# Fitting a minibinder to ribonuclease VapC

How can one small protein suit a surface where oily side chains lie right beside charged ones? Burying nonpolar groups is generally favorable, but taking water away from a polar group is costly unless a new partner replaces it. A largely helical site on ribonuclease VapC from the Asgard group poses this problem, mixing leucines and phenylalanines with histidines, aspartates and arginine.

The target sequence: MMRHPILGKSKVLSEGKKSMKMLLDTNIFVHAHNHASPHQEKAAGVLREALDGQLEVCITSQILYEFFSVVTNVRRVHHPLSTDQAASICQDLWISGAIEIIEPQITTPSLVFELTRKHGISGAELFDCVLAAIAKENHVKMLLTENVRDFEKYEFLTIRNPFE

The starting design, an 89-residue minibinder: RRRRRRLSSRRRRRRVRIRARLFLFFMYPPWPDDDDDDDAITEEDYDEVVELFLEWWEKNKDEDLDDREITEAFARIFDDYLAEKRRRR

Structure prediction before any mutation:
């Protein structure tokens, strides 16, 4: 590794953004890839800051599977990727080193079922609950997502919509 | 330590390639809003630009560049590539 230069750090970075690890929801990646999205620039900006080393970010494997599902589906995107293209990008995200991977542990299901009882979670809401539980177990306190309402009940998380 | 250095160097080049592909894919997504086809960014274009990124990185890797300086160089290299491609039309 090269010698790290001593750079003068600007204090103009948003409060809490640089010093806090952030979990990225699937819609960040979907918007960044979609040139036609009105959110494309802001989503790409988040990913650019992660690549720049200015933002500490993480994902789960579930987020990659959801991204793959969306971008290969002709009913979800105008110009779907081939399987090979989607697999290649998902693999790159998985192994890049720019994005930390957090995953469920053997304890995660117990926490999930506790949260489901606490908040009356049912149906497809379970998968948001799983994501919240993984974040809690890994001490990740911020989630970036377009779907703020889906996560507001999880008081241990700060939910930010980077497109607002 | 010599063994670790050899693996680290090859591992760093692979990571730079991966990051270059991610940079292009998310910063400059290829979309069919490119009317006239001639402005379309192809898979071959991405492959060529990634190799230009790696060539630049090989020449500059000993200068203690941080990640922001590297992605800024990637952006400049991509812009130059597009300008050259448009001149050949």
């Amino acid at each position: 590794m090269m010698r790290h230069p001593i750079l003068g750090k600007s204090k103009v970075l948003s409060e809490g953004k640089k010093s806090m690890k952030m979990l990225l929801d699937t819609n960040i990646f979907v918007h960044a890839h979609n040139h036609a999205s009105p959110h494309q620039e802001k989503a790409a900006g988040v990913l650019r800051e992660a690549l720049d080393g200015q933002l500490e970010v993480c994902i789960t494997s579930q987020i990659l599977y959801e991204f793959f599902s969306v971008v290969t589906n002709v009913r979800r995107v105008h110009h779907p990727l081939s399987t090979d293209q989607a697999a290649s990008i998902c693999q790159d995200l998985w192994i890049s080193g720019a994005i930390e991977i957090i995953e469920p542990q053997i304890t995660t299901p117990s926490l999930v079922f506790e949260l489901t009882r606490k908040h009356g979670i049912s149906g497809a809401e379970l998968f948001d609950c799983v994501l919240a539980a993984i974040a809690k177990e890994n001490h990740v306190k911020m989630l970036l997502t377009e779907n703020v309402r889906d996560f507001e009940k999880y008081e241990f998380l700060t939910i930010r919509n980077p497109f607002e | 330590r010599r063994r670790r250095r050899r693996l680290s160097s090859r591992r760093r080049r692979r990571r730079v390639r991966i990051r270059a592909r991610l940079f292009l894919f998310f910063m400059y997504p290829p979309w069919p809003d490119d009317d006239d086809d001639d402005d379309a960014i192809t898979e071959e274009d991405y492959d060529e630009v990634v190799e230009l990124f790696l060539e630049w990185w090989e020449k500059n890797k000993d200068e203690d560049l941080d990640d922001r300086e590297i992605t800024e160089a990637f952006a400049r290299i991509f812009d130059d590539y597009l300008a050259e491609k448009r001149r050949r039309r």

The structures and binding effects described here may be plausible, but all are computed and none is measured. Each step makes replacements in the best design so far and is compared with it. Residues belong to the binder unless identified as the target's.

## 1. What does Trp31 to Asn do?

It comes out ahead in the prediction and is kept. In the loop after the first helix, Trp31 rests against target His35. Asn keeps that contact and adds a hydrogen bond to the histidine, while nearby Asp33 gains one to target His79. A small amide seems to suit this polar edge better than a bulky ring.

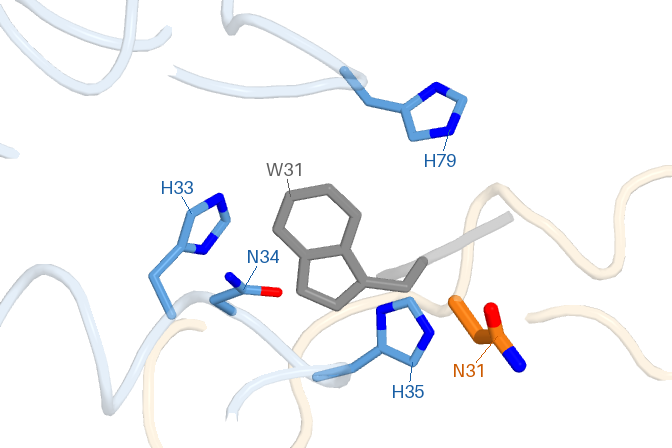
Trp31 to Asn near target His33, Asn34, His35 and His79, with the old side chain gray, the new one orange and target residues blue. Here and below, any dashes link polar atoms that lie close in one sampled model; some don't hold up in repeat predictions, and the text doesn't count them.

## 2. How do Ile18 to Gly, Arg19 to Ser and Asp67 to Arg fare?

Together they come out behind and are dropped. On the first helix, Ile18 lies against target Asp92, Ile95 and Ser96, and Arg19 hydrogen-bonds to the backbone of target Ser96 and Gly97. Gly and Ser hardly reach this stretch. Arg67, on the third helix, gains hydrogen bonds to the target backbone, but these apparently cannot offset the lost packing. Glycine may also loosen the helix.

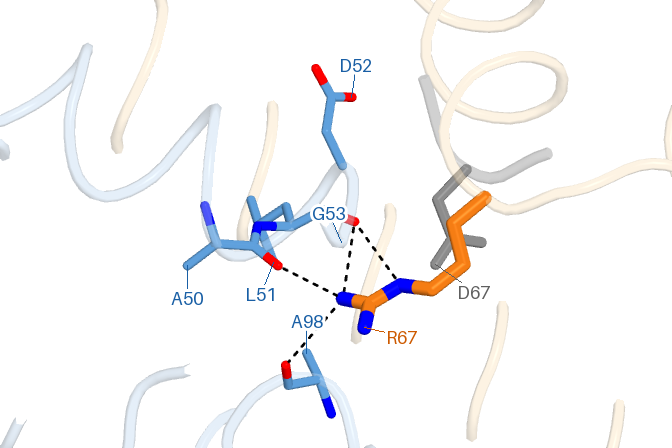
Asp67 to Arg near target Ala50, Leu51, Asp52, Gly53 and Ala98.

## 3. What about Arg19 to Asn, Pro32 to Leu and Ala75 to Asp?

The prediction puts this set ahead, and all three carry forward. Asn19 keeps the hydrogen bond to the backbone of target Ser96, loses the one to target Gly97 and gains one to the serine's side chain. Leu32 touches target His79 as proline does, but leaves target His35. On the third helix, Asp75 forms a salt bridge with target Arg48, where alanine has no steady contact.

The binder also shifts, and Asn31 loses its hydrogen bond to target His35. The new polar pairings may explain the gain, but no single replacement can be credited.

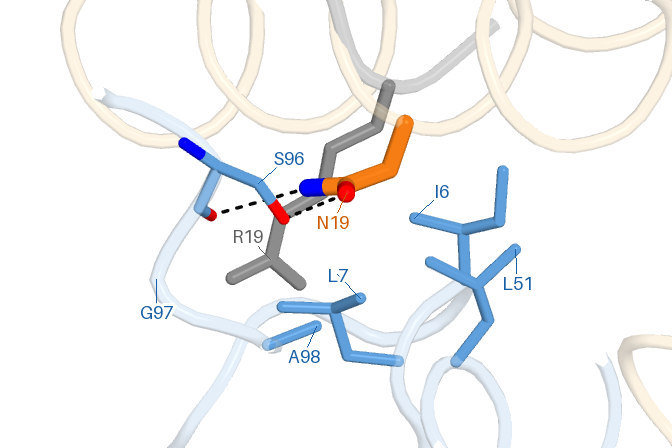
Arg19 to Asn near target Ile6, Leu51, Ser96 and Gly97.

## 4. What follows from Phe23 to His?

The variant comes out behind, so Phe23 stays. From the first helix, its ring lies against target Arg48 and Leu51, which histidine only grazes. Arginine has a hydrocarbon stem beneath its charged tip, so this patch probably suits the larger, less polar ring.

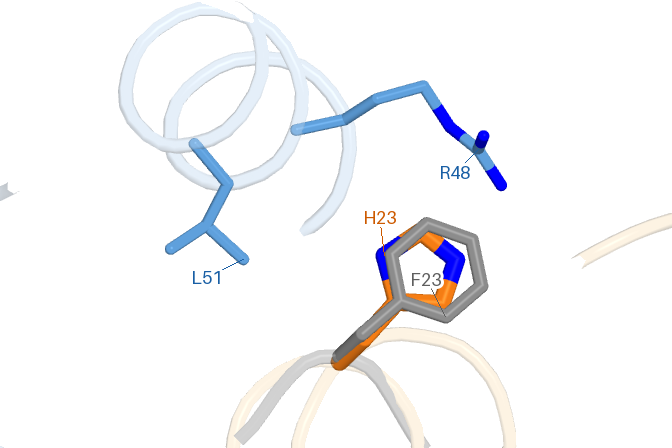
Phe23 to His beside target Arg48 and Leu51.

## 5. Where do Phe25 to His, Met27 to Val and Glu72 to Asp lead?

They land behind in the prediction, and none is kept. On the first helix, Phe25 touches target His33, Leu81 and Ile89, while histidine retains only the isoleucine. Met27 spans target Ala44, Leu47 and Arg48, while the shorter valine reaches only the arginine. Neither acid at position 72 makes a steady contact here, so thinner nonpolar packing is the likely cause.

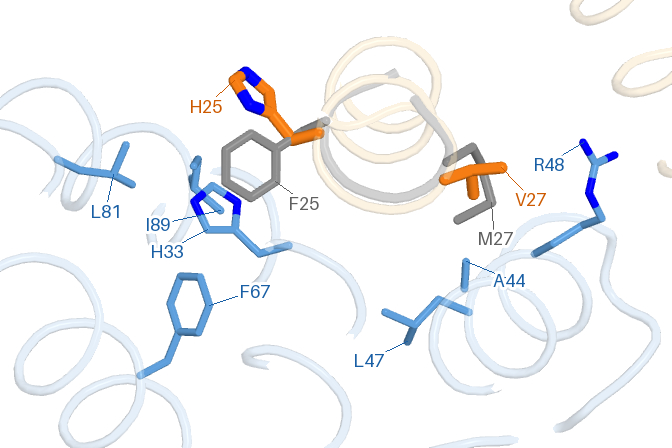
Phe25 to His and Met27 to Val near target His33, Ala44, Leu47, Arg48, Leu81 and Ile89.

## 6. How does Asp75 to Trp compare?

It comes out far behind, and Asp75 remains. The salt bridge to target Arg48 disappears, and tryptophan finds no lasting contact in exchange. This suggests that the charge pairing matters, although a large ring left without a partner may carry its own cost.

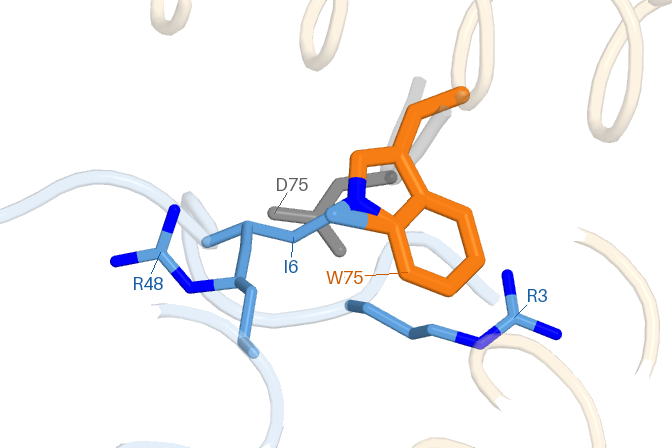
Asp75 to Trp with target Arg3, Ile6 and Arg48.

## 7. What happens with Glu69 to Gln, Glu72 to Asp and Phe74 to Val?

This variant comes out ahead in the prediction and becomes the best design so far. None of the old residues, all on the third helix, touches the target steadily, and neither does Gln69 or Val74. Asp72, however, forms a salt bridge with target Arg48, and Thr71 gains contact with target Leu51.

Another acid at that arginine is a plausible benefit. Yet Asp72 forms no such bridge in step 5, so its role seems to depend on its surroundings, and the other replacements may contribute indirectly.

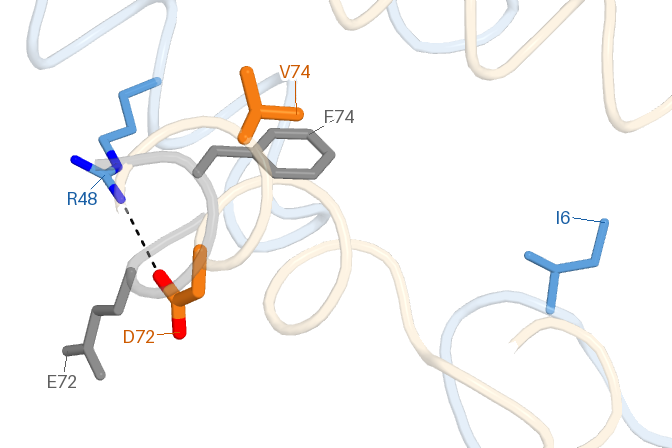
Glu72 to Asp and Phe74 to Val with target Ile6 and Arg48.

## 8. What is the effect of Leu22 to Glu?

The design falls far behind and is set aside. Leu22, on the first helix, nestles against target Asp92 and Leu93. With glutamate, the binder cannot be placed reliably, so its new contacts are unknown. Putting a negative charge between an acid and an oily side chain is probably costly.

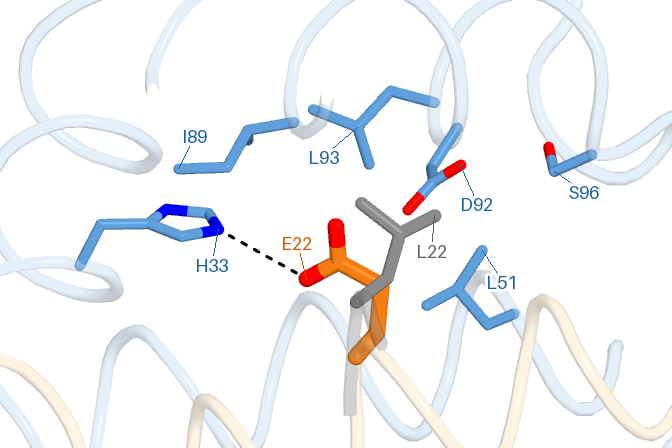
Leu22 to Glu near target Ile89, Asp92, Leu93 and Ser96.

## 9. What comes of Phe26 to Gln, Thr71 to Tyr and Asp72 to Leu?

In the prediction they come out far behind, and all are discarded. Phe26, on the first helix, fills a pocket lined by target Phe29, Ala32, His33, Leu47, Phe67 and Leu93. Thr71 hydrogen-bonds to target Asp52, and Asp72 pairs with target Arg48. The replacements alter the chemistry at each site, but no trustworthy arrangement of the complex emerges to show which matters most.

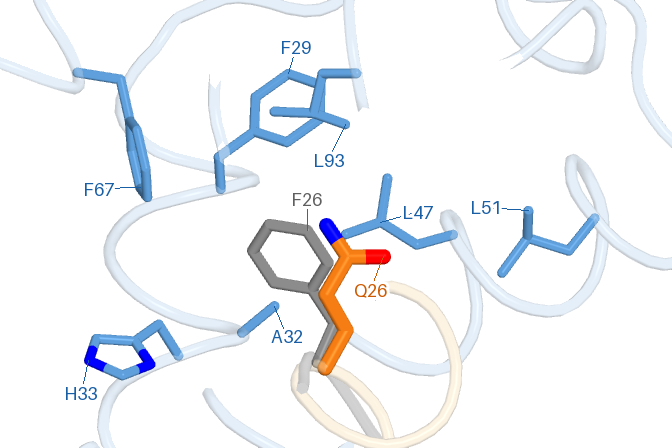
Phe26 to Gln, overlaid on the earlier design's pose, among target Phe29, His33, Leu47, Phe67 and Leu93.

## 10. How do Phe25 to His, Phe26 to Met and Asp75 to Glu compare?

They come out far behind and are not adopted. His25 again keeps only target Ile89. Met26 touches target Ala32 and Leu47 but misses the pocket's aromatic residues. Because Glu75 preserves the salt bridge to target Arg48, the loss of the phenylalanines is the likelier explanation, though Arg68 also moves near that same positive charge.

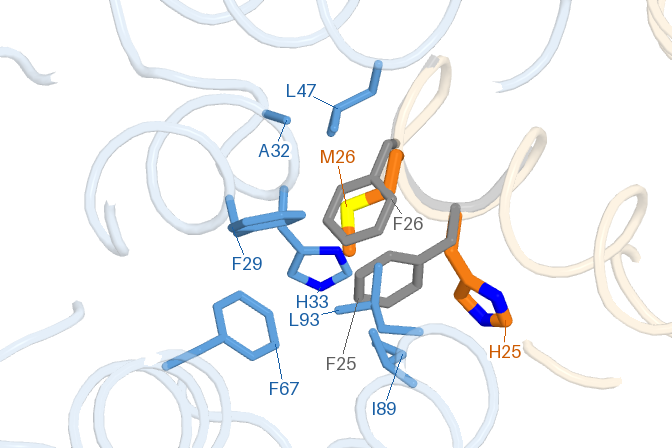
Phe26 to Met and Phe25 to His near target Phe29, Ala32, His33, Leu47, Phe67 and Ile89.

## 11. What do Arg15 to Lys, Phe25 to Leu and Phe26 to Leu do?

The prediction leaves them far behind, so none carries forward. On the first helix, Lys15 loses arginine's hydrogen bond to the backbone of target Ser96. Leu25 keeps target Ile89 and makes a backbone hydrogen bond to target His33, but loses target Leu81. Leu26 merely brushes the pocket. Being nonpolar may not be enough here without the reach and flat face of a ring.

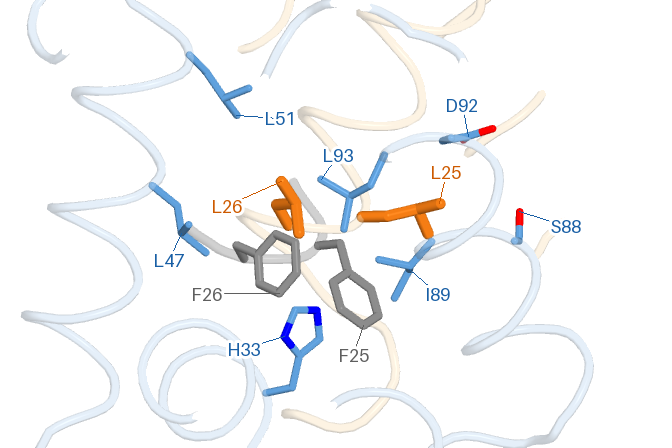
Phe26 to Leu and Phe25 to Leu near target His33, Leu47, Leu51, Ile89 and Leu93.

## 12. What about Leu32 to Ile?

The two come out about level, and Leu32 is retained. Both loop residues lean on target His79, but only leucine adds a backbone hydrogen bond to it. That bond appears to contribute little.

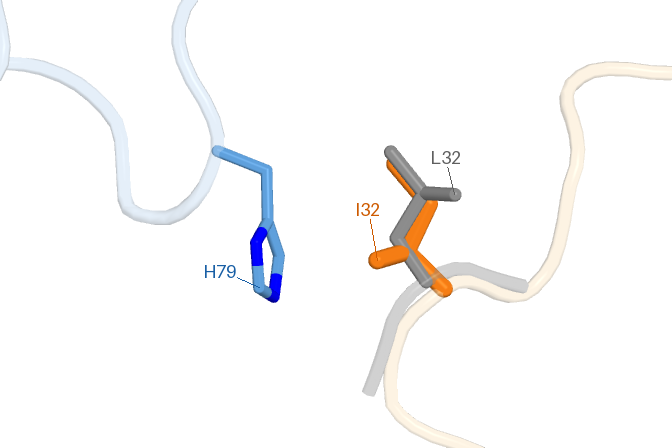
Leu32 to Ile beside target His79.

## 13. How do Phe23 to Met, Met27 to Phe and Leu32 to Pro fare?

This combination comes out behind and is dropped. Met23 makes only glancing contact with target Arg48 and Leu51, whereas Phe27 touches the same residues as the methionine it replaces. Pro32 stays against target His79 without the backbone hydrogen bond, and Asp72 loses its salt bridge. The poorer packing at position 23 echoes step 4, though it may be only part of the cause.

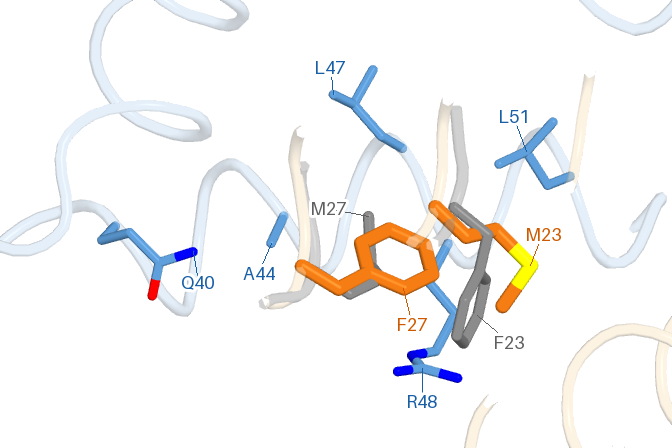
Met27 to Phe and Phe23 to Met near target Gln40, Ala44, Leu47, Arg48 and Leu51.

## 14. What happens with Phe26 to Met alone?

It comes out far behind in the prediction, so Phe26 stays. Methionine keeps the backbone hydrogen bond to target Gln40 and touches target His33, Leu47 and Leu51, but loses target Phe29, Ala32, Phe67 and Leu93. Neighboring Phe25 and Met27 lose contacts too. This step isolates position 26 and suggests that its rigid ring both fills the pocket and seats the surrounding helix.

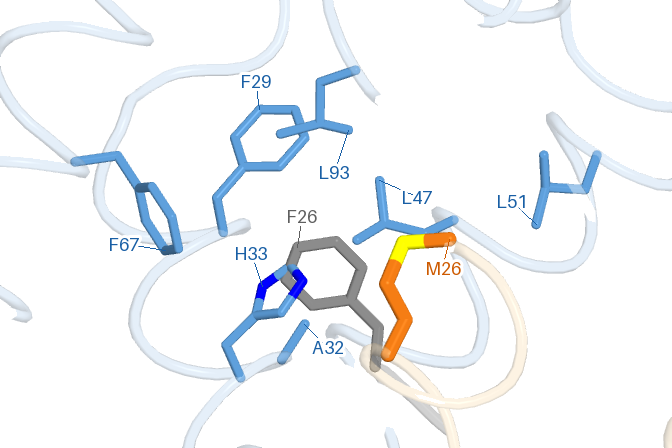
Phe26 to Met among target Phe29, Ala32, His33, Leu47, Leu51, Phe67 and Leu93.

## 15. Where do Arg15 to Leu, Phe26 to Trp and Leu32 to Met lead?

The set ends up far behind and is not kept. Leu15 trades the hydrogen bond to target Ser96 for contact with target Ile6. Trp26 hydrogen-bonds to target His33 but no longer reaches target Phe29, Phe67 or Leu93. The binder shifts, and Met32 spreads against target His33, Asn34, Val71, Val77 and Leu81. Tryptophan may be too large for the pocket, and the added loop contacts apparently do not compensate.

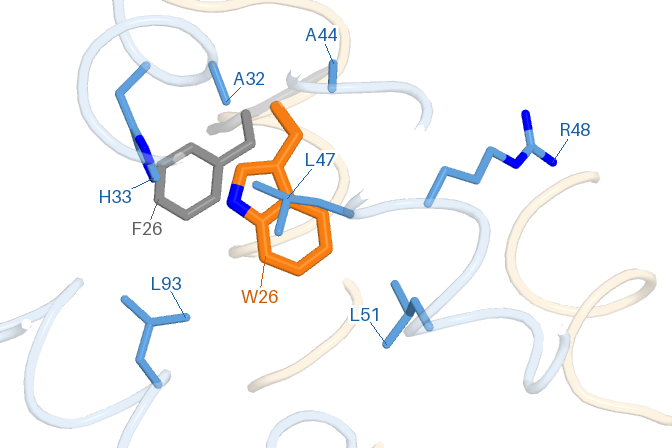
Phe26 to Trp near target His33, Ala44, Leu47, Leu51 and Leu93.

## 16. What follows from Met27 to Asp, Asp67 to Asn and Thr71 to Tyr?

These come out far behind in the prediction and are discarded. Asp27 forms a salt bridge with target Arg48, but gives up methionine's packing on target Ala44 and Leu47, while Asp72 loses its own bridge. Asn67 still touches target Asp52, whereas Tyr71 loses threonine's hydrogen bond to it. The new charge pair seems a poor trade for what is lost.

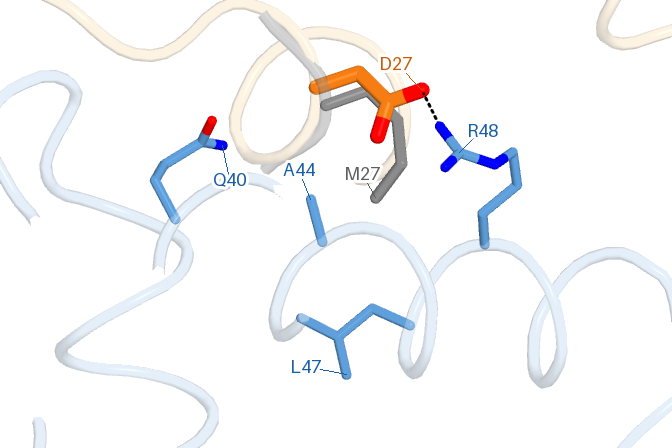
Met27 to Asp near target Gln40, Ala44, Leu47 and Arg48.

## 17. How does Leu32 to Val compare?

The prediction is essentially a tie, and Leu32 remains. Like isoleucine, valine stays against target His79 without the backbone hydrogen bond, suggesting that this loop position tolerates modest changes in shape.

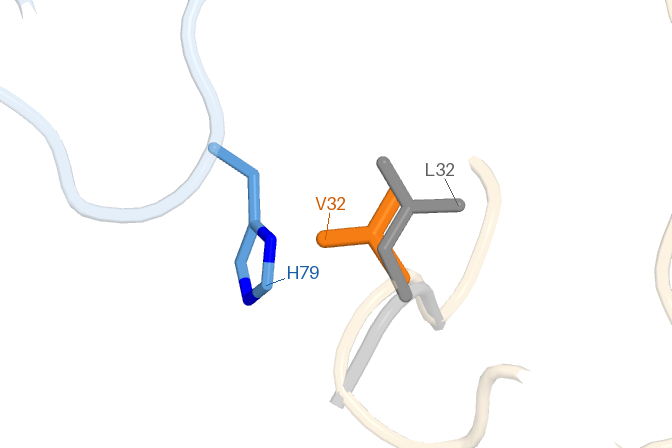
Leu32 to Val beside target His79.

## The resulting design

The best design overall comes from step 7. It carries Arg19 to Asn, Trp31 to Asn, Pro32 to Leu, Glu69 to Gln, Glu72 to Asp, Phe74 to Val and Ala75 to Asp. It comes out far ahead of the start in the prediction, with a confidently modelled interface.

Its sequence: RRRRRRLSSRRRRRRVRINARLFLFFMYPPNLDDDDDDDAITEEDYDEVVELFLEWWEKNKDEDLDDRQITDAVDRIFDDYLAEKRRRR

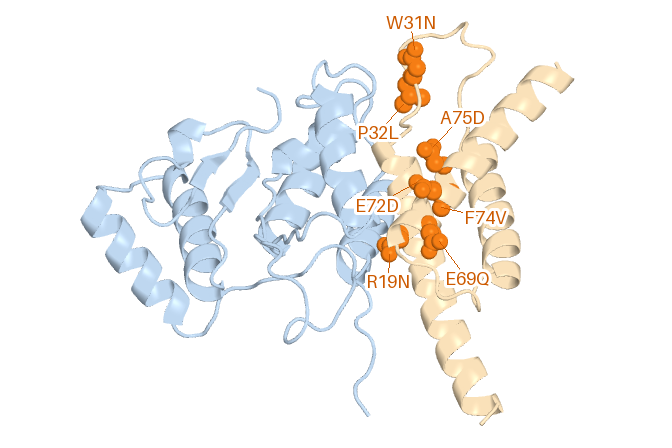
The whole final complex, with the target pale blue, the binder pale orange and side chains that differ from the start as orange spheres.

## What this target wants from a binder

The predictions favor a nonpolar face on the first helix, centered on Phe26 in the pocket around target Phe29, Leu47, Phe67 and Leu93. Single replacements support Phe26, Leu22 and Phe23. The case for Phe25 and a long nonpolar side chain at position 27 rests on combined replacements and is less certain.

Around this core, they favor matched polar partners: Asp72 and Asp75 for target Arg48, Thr71 for target Asp52, Arg15 and Asn19 for target Ser96, and a small amide at position 31 beside target His35. Position 32 accepts Leu, Ile or Val about equally.

The predictions argue against an acid at position 22, histidine at 23, tryptophan in place of the acid at 75, and shrinking the side chains that reach target Ser96. Above all, they favor keeping Phe26, since every variant without it falls far behind, even when new contacts appear elsewhere.